Reshaping a minibinder against a Bythopirellula thiol:disulfide interchange protein

An aspartate on a loop of the target, a thiol:disulfide interchange protein from Bythopirellula, met two tyrosines and a lysine from the starting design, a 91-residue helical minibinder. Every structure and binding change described here was computed, and none was checked by experiment.

Target sequence: MRLALGLLLLIAIAGCQPSAKQAVYTVPNYNPEADPAVDLAMTVKRAQAENKRIILQVGGEWCQFCHRLDAFIRETPSVAEGMREGFLIMKVSYTQGQNENTEFLGQFPTVAGYPHWYVLESDGTLLHSQDTSKIQKGNSYSEDKLLAFIKKWKP

Starting binder: DEDKALLRQFKRAQRQFERFLREVEKLGYEGNPKFKKYLRKFKKYLRKAKRLIRKAEREGPQYFQRIHTLLHNVQVYAEFLLDAIDEIEAQ

Folding the sequences together gives this model.
């Protein structure tokens, strides 16, 4: 039975492979039609191969501070390097009104706002839930707080 | 052309997944919570993919990336179903 079922799965649908520039982001976009359990399975494989931890970044395209966090990481070389060395980032879409991915997100502690970070072991086990408002500075983010976060949570 | 070839591949994949679904449902493992969840997800994404394939036939290739994402989800949940079947049958 299983061998016959396995033969039915010989359907080749080309997978998406991130480029070298997008190595830190295994899922670089908030796609409401993506399934985060599918994305996490891929991200776990990479995290184990690269000896990195996983950050689930929960938010959406509507989320101004989500974009500011991405920009801050990109534009702050010390933080960008630290994130790349220790982590893979996987974006998880949540949009008020659509309420996508609530079953996946329900396995984690509730959040007060967005963006939110869940830190996972390379195997996907939850280590820490981070309210990113605690690493803010003004209308952006604090380099010192992000570097402390990286030091504390990298493998 | 490439668009017609890709659409044929999507329709072929849809039919193969529909055959897989029929065989998996014959097993009668819906009492297992993991199997039940994976089957529900598999069916959800297959229905969405089927609907968009029909739209692409009428309206063109603007739906192709979304169809590809949905069929990829179906394939991964099929693999999850095979893993759940192995666990059930190993008991």
């Amino acid at each position: 039975m299983r061998l016959a079922l396995g033969l039915l799965l010989l359907i080749a649908i080309a997978g998406c492979q991130p480029s070298a520039k997008q190595a830190v982001y295994t899922v670089p976009n908030y796609n409401p039609e993506a399934d985060p359990a599918v994305d996490l399975a891929m991200t776990v494989k990479r995290a184990q191969a690269e000896n990195k931890r996983i950050i689930l970044q929960v938010g959406g395209e509507w989320c101004q501070f989500c974009h500011r966090l991405d920009a801050f990481i990109r534009e702050t070389p010390s933080v960008a390097e630290g994130m790349r060395e220790g982590f893979l980032i996987m974006k998880v879409s949540y949009t008020q009104g659509q309420n996508e991915n609530t079953e996946f997100l329900g396995q984690f502690p509730t959040v007060a706002g967005y963006p939110h970070w869940y830190v996972l072991e390379s195997d996907g086990t939850l280590l820490h839930s981070q309210d990113t408002s605690k690493i803010q500075k003004g209308n952006s983010y604090s380099e010192d707080k992000l570097l402390a976060f990286i030091k504390k949570w990298k493998p | 052309d490439e668009d017609k070839a890709l659409l044929r591949q999507f329709k072929r994949a849809q039919r193969q997944f529909e055959r897989f679904l029929r065989e998996v449902e014959k097993l009668g493992y819906e009492g297992n919570p993991k199997f039940k969840k994976y089957l529900r997800k598999f069916k959800k994404y297959l229905r969405k993919a089927k609907r968009l394939i029909r739209k692409a036939e009428r309206e063109g290739p603007q739906y192709f990336q979304r169809i590809h994402t949905l069929l990829h989800n179906v394939q991964v949940y099929a693999e999850f179903l095979l893993d759940a079947i192995d666990e059930i049958e190993a008991q």

That aspartate was D35, and its binder partners were K41 and Y45 on helix 2 and Y77 on helix 3. Binder helix 1 lay against a greasy stretch of the target around L5, L9 and I11. Each round made a pair of swaps in the incumbent, the best design so far.

Carrying Y45R and F80Y, the round 1 binder was predicted to bind worse than the start. Y45 had hydrogen-bonded to target D35, while F80 on helix 3 had rested on target A41. The variant had no reliable pose to inspect. Arginine can pair with aspartate, but may have been a poor substitute for a ring that also packed against it.

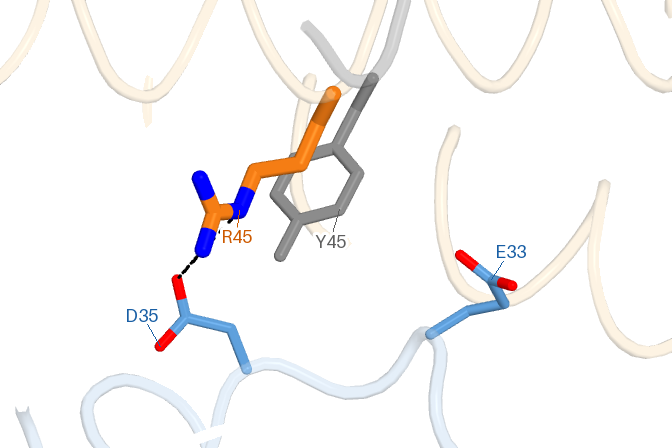
Y45R beside target E33 and D35, with the old side chain gray, the new one orange and target residues blue. In every panel, a dashed line is a polar contact in that particular model; the text counts only contacts that most of the models share.

With H68F and N73R installed on helix 3, round 2 gave an inferior predicted binder. H68 had grazed target I13 and A14, and N73 had hydrogen-bonded to the backbone of target E33. No dependable complex emerged, perhaps because arginine was too long for that close approach to the loop.

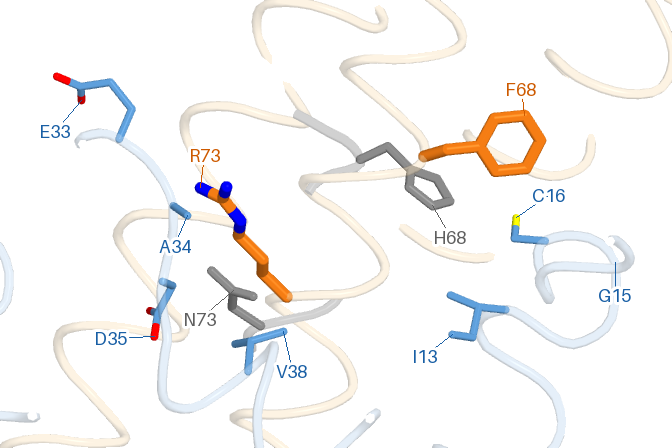
H68F and N73R among target residues including I13, G15, E33 and D35.

For round 3's R66E and A78S variant, predicted binding improved, making it the incumbent. On helix 3, R66 had formed a salt bridge with target E33, whereas E66 had no steady partner. S78 sat against target L9, as the alanine had. Elsewhere, binder F80 gained target A37, and binder K41 lost its bridge to target E103. These contacts do not readily explain the gain.

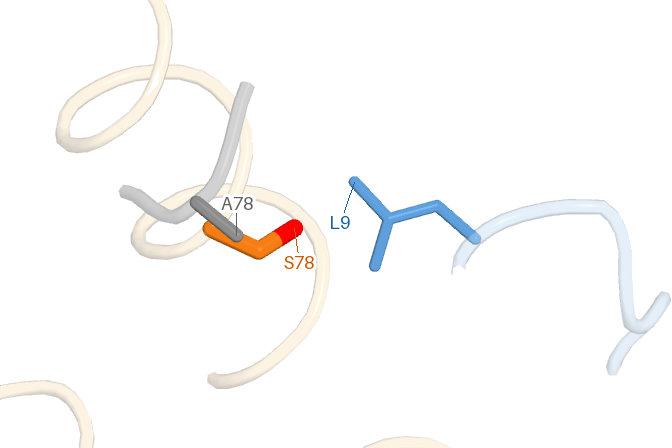
A78S next to target L9.

When round 4 made E66R and E79N, the expected binding was poorer. R66 regained its bridge to target E33, while N79 lost the glutamate's faint touch on target K45. Binder K41 again bridged to target E103 and binder N73 bonded to the target backbone, but F80 left target A37. Restoring attractive polar contacts was evidently not enough.

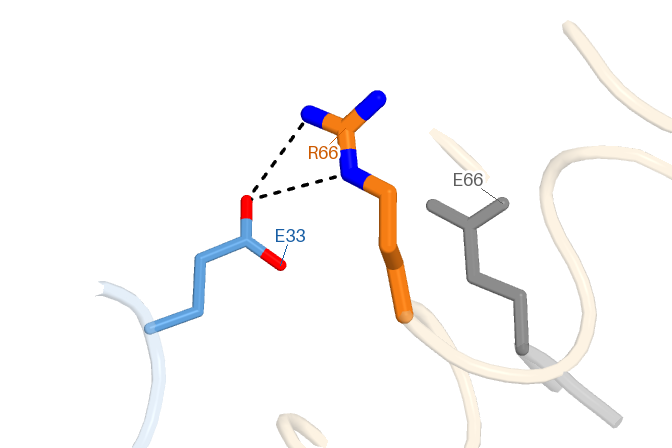
E66R next to target E33.

What F10M and V76Y did in round 5 was weaken modelled binding sharply. F10 on helix 1 had no steady target contact, while V76 on helix 3 had leaned on target V38. The variant could not be placed with confidence. A tyrosine may have been too bulky where the two helices met.

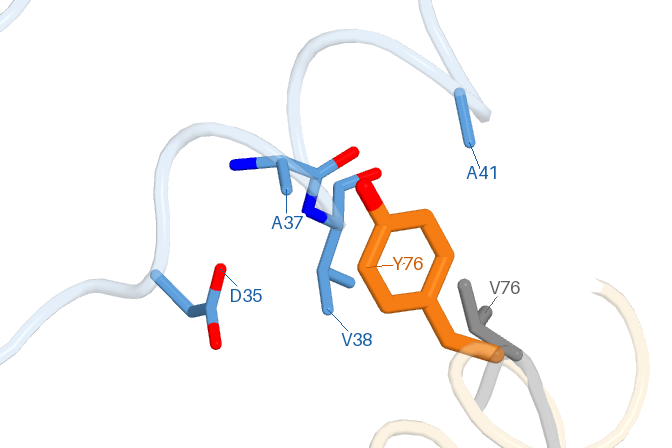
V76Y, laid onto the earlier pose, with target D35, A37, V38 and A41.

For predicted binding, round 6's H68E and S78A were very harmful. H68 had only brushed target I13, and S78 had touched target L9. Those modest contacts do not explain why no convincing pose remained, especially as the start had carried alanine at 78.

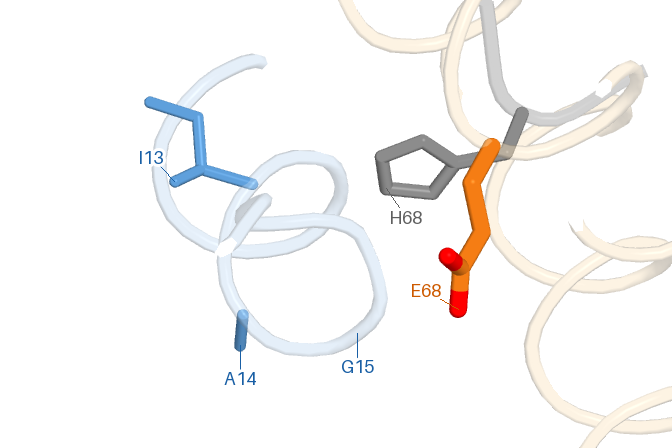
H68E near target I13, A14 and G15.

Carrying K37D and Y45L on helix 2, the round 7 binder was computed to bind far worse, with no settled pose. K37 had formed a salt bridge with target E103, so aspartate would put acid beside acid. Leucine could not supply Y45's hydrogen bond to target D35. Either swap could have done the damage.

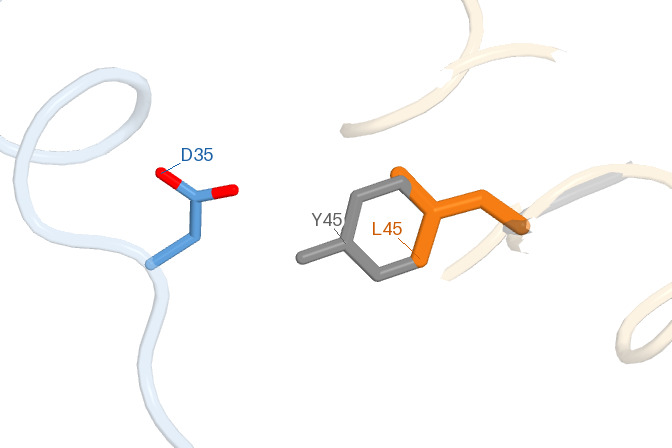
Y45L, laid onto the earlier pose, with target D35.

With V24I and N73F installed, round 8 produced a far inferior predicted binder. V24 on helix 1 had nestled against target L5, and in this incumbent N73 lay against target V38. Both swaps added bulk, so crowding is plausible, though there was no trustworthy pose to confirm it.

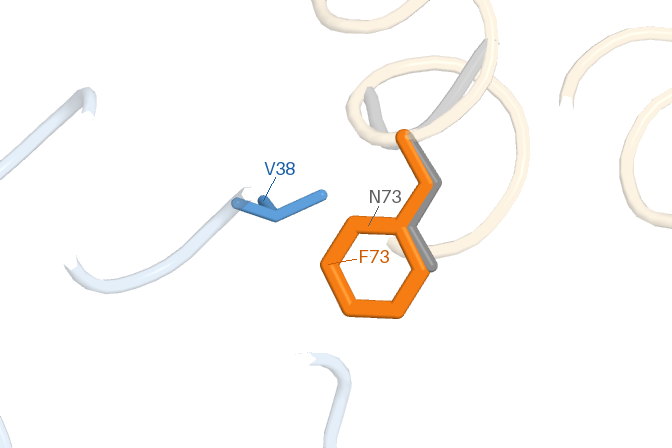
N73F, laid onto the earlier pose, with target V38.

For round 9's V24P and L82P variant, modelled binding deteriorated badly and the pose became uncertain. Both original residues had touched target L5, and L82 on helix 3 also made a backbone hydrogen bond with target R2. Proline lacks the amide hydrogen that holds a helix together, so both helices probably suffered.

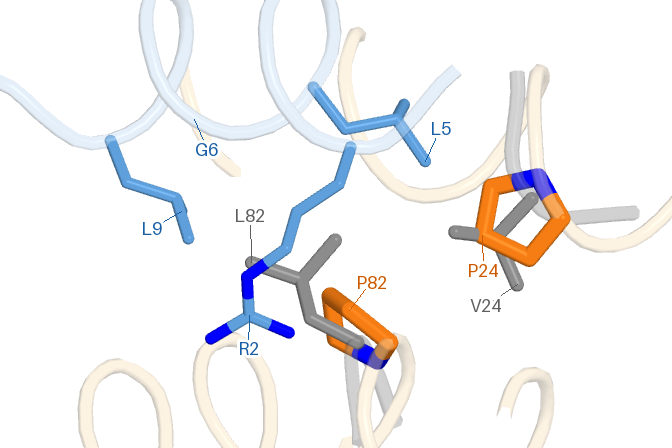
L82P and V24P, laid onto the earlier pose, with target R2, L5, G6 and L9.

When round 10 made E79Q and F80R, the expected binding was much poorer. E79 had barely reached target K45, but F80 had covered target A37 and A41. No firm pose was found. Two alanines offer a small nonpolar surface that probably suits a ring better than a charged arginine.

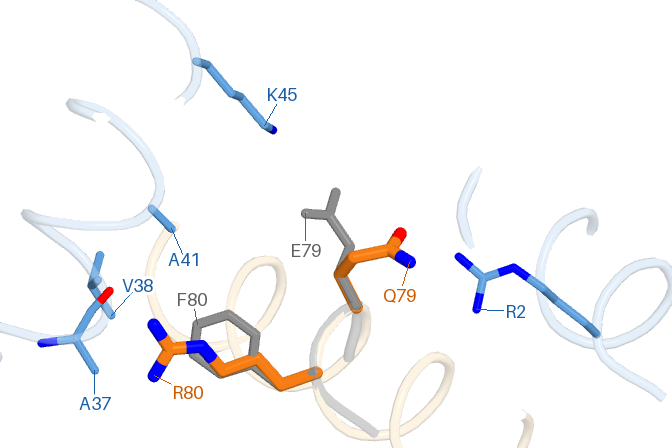
F80R and E79Q, laid onto the earlier pose, with target residues including A37, A41 and K45.

What A13V and Y77P did in round 11 was greatly weaken predicted binding. Binder A13 on helix 1 had only skimmed target I11, whereas Y77 had hydrogen-bonded to target D35 and pressed against D35 and V38. Proline removed both ring and hydroxyl and could bend helix 3, a likely reason no clear pose survived.

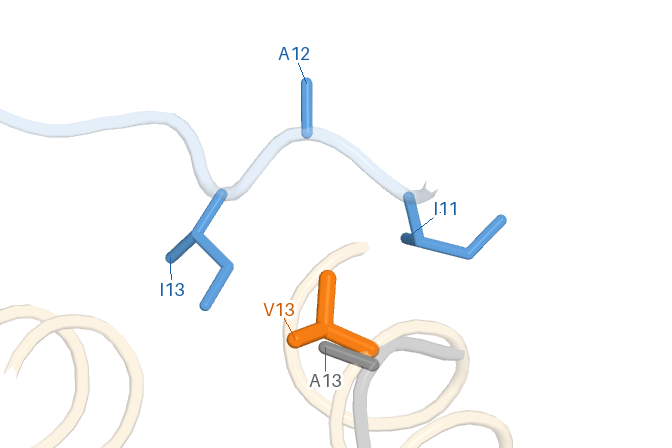
A13V, laid onto the earlier pose, with target I11, A12 and I13.

For computed binding, round 12's K37F and V76G were highly beneficial, and they joined R66E and A78S in the incumbent. F37 lay against target E103 without the lysine's salt bridge, and binder K41 picked up a bridge to that glutamate. G76 scarcely touched target V38, where valine had packed. Removing that side chain may have let helix 3 settle closer, though neither swap was tested alone. The gain came even with binder E66 now close to the like-charged target E33.

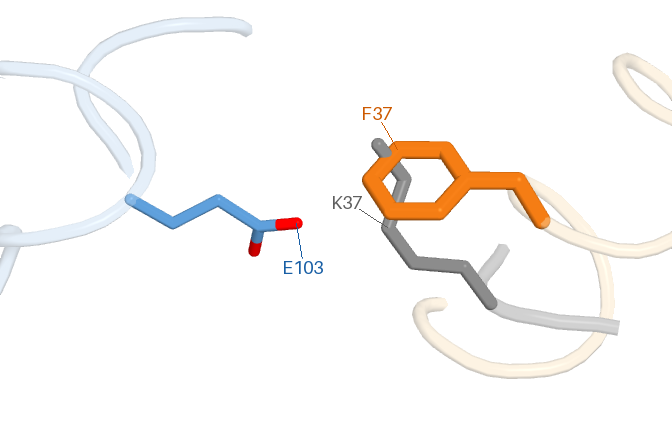
K37F next to target E103.

Carrying N73Q and E89Y, the round 13 binder was predicted to bind far worse and had no reliable pose. In the incumbent, N73 hydrogen-bonded to the target backbone at E33 and D35, while E89, near the end of helix 3, just grazed target M1. Glutamine keeps the amide but adds a carbon, which may have spoiled a close fit.

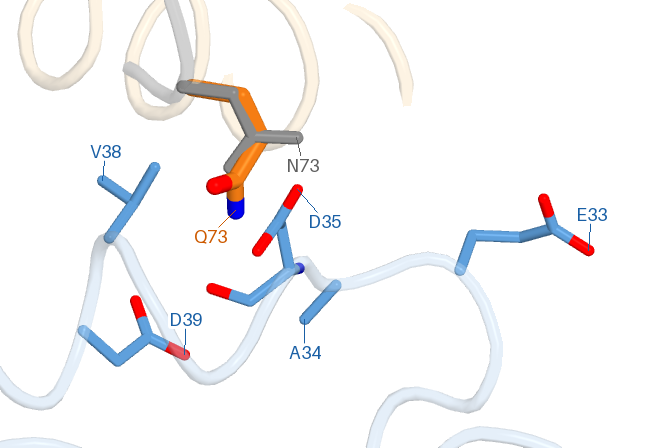
N73Q with target E33, A34, D35, V38 and D39.

With S78T and D83E installed on helix 3, round 14 gave a roughly equivalent predicted binder, so the incumbent stayed. T78 lost steady contact with target L9, and D83's salt bridge to target R2 faded to a light touch. Neither contact appeared essential.

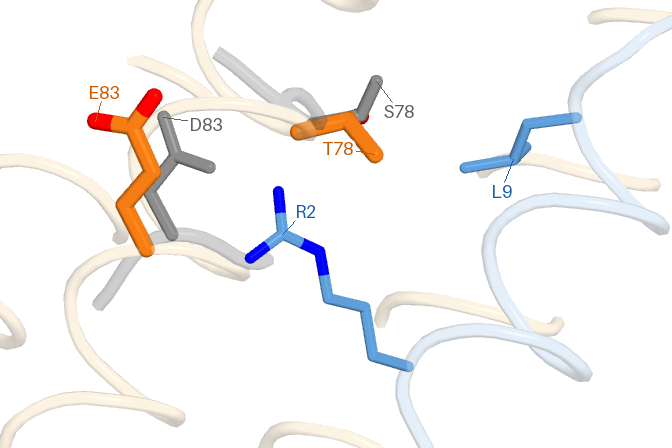
S78T and D83E with target R2 and L9.

For round 15's K36R and H68E variant, modelled binding was about unchanged, and neither swap was kept. Position 36 on helix 2 had no steady target contact either way, and E68 gave up the histidine's contact with target G15. This tolerance casts suspicion on S78A in round 6, although the incumbent had changed since then.

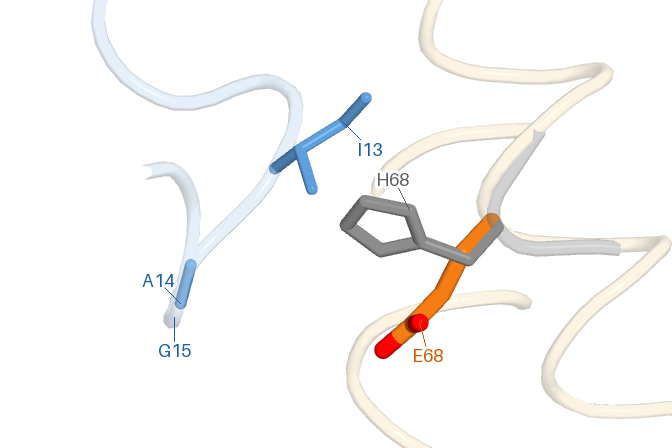
H68E beside target I13, A14 and G15.

When round 16 made F20Y and L71I, the expected binding was comparable, leaving the incumbent in place. On helix 1, Y20 kept target L5 and L9 and added L8, while position 71 on helix 3 still only brushed target I13. Binder H72 gained target V38 and binder E23 lost target L5, so the shifts may have balanced out.

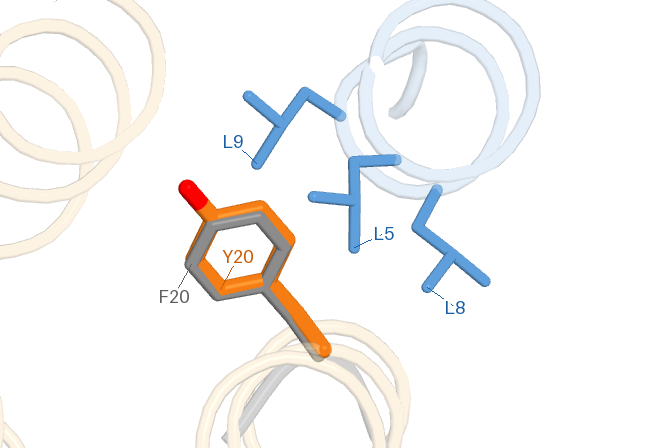
F20Y with target L5, L8 and L9.

What Y77L and E89D did in round 17 was weaken predicted binding severely, leaving no credible pose. E89 had hardly met target M1, so the likelier cause was losing Y77's hydrogen bond to target D35 and its fit against target V38. Leucine suits a helix well, which suggests the tyrosine itself mattered.

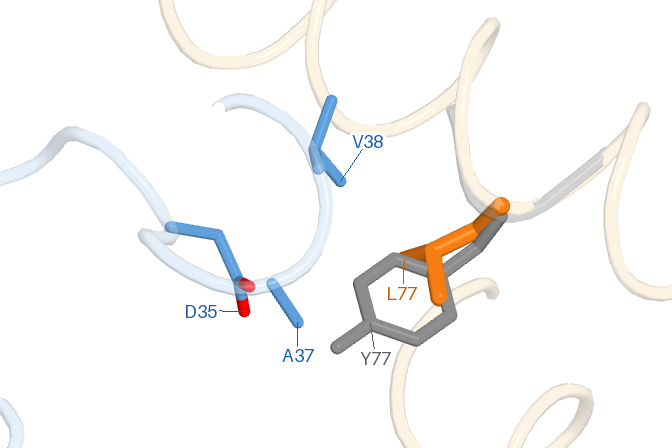
Y77L, laid onto the earlier pose, with target D35, A37 and V38.

For modelled binding, round 18's F37H and H68T were of little consequence and were not kept. H37 touched target E103 more lightly than phenylalanine had, and T68 met target C16 instead of G15. Both binder positions seemed to allow some variety.

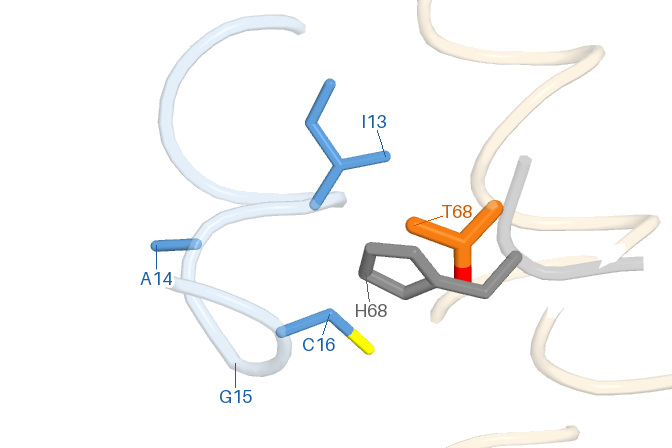
H68T near target I13, A14, G15 and C16.

The best design was the one from round 12, carrying K37F, R66E, V76G and A78S. It had a confidently modelled interface and was predicted to bind far better than the start.

Final binder: DEDKALLRQFKRAQRQFERFLREVEKLGYEGNPKFKFYLRKFKKYLRKAKRLIRKAEREGPQYFQEIHTLLHNVQGYSEFLLDAIDEIEAQ

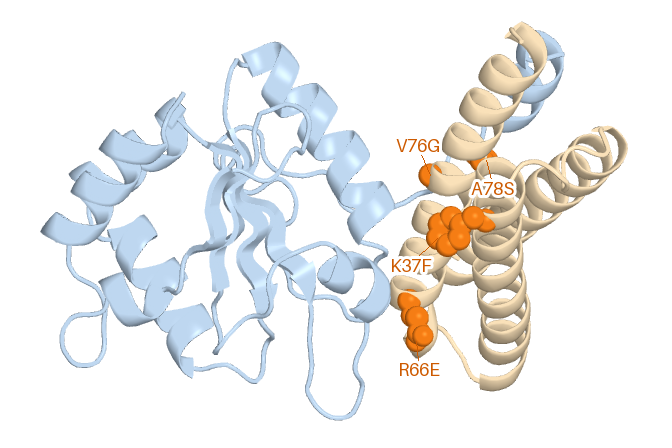
The final complex, with the target pale blue, the binder pale orange and side chains that differ from the start as orange spheres.

The predictions favor a binder that surrounds target D35 with tyrosines at 45 and 77 and a lysine at 41, while a compact asparagine at 73 bonds to the loop's backbone. Every pair of swaps that replaced Y45, N73 or Y77 fared worse. They also favor nonpolar cover, with binder F17, F20, V24 and L82 over target L5 and L9, and binder F80 over target A37, V38 and A41.

Glycine at binder position 76 was favored together with phenylalanine at 37, as was serine at 78 together with glutamate at 66. Salt bridges were a poor guide, since both gains in predicted binding gave one up at a swapped position. With the caution that every swap had a partner, the predictions argue against larger side chains at binder positions 73 and 76, a charge at 80, and proline within the contacting helices.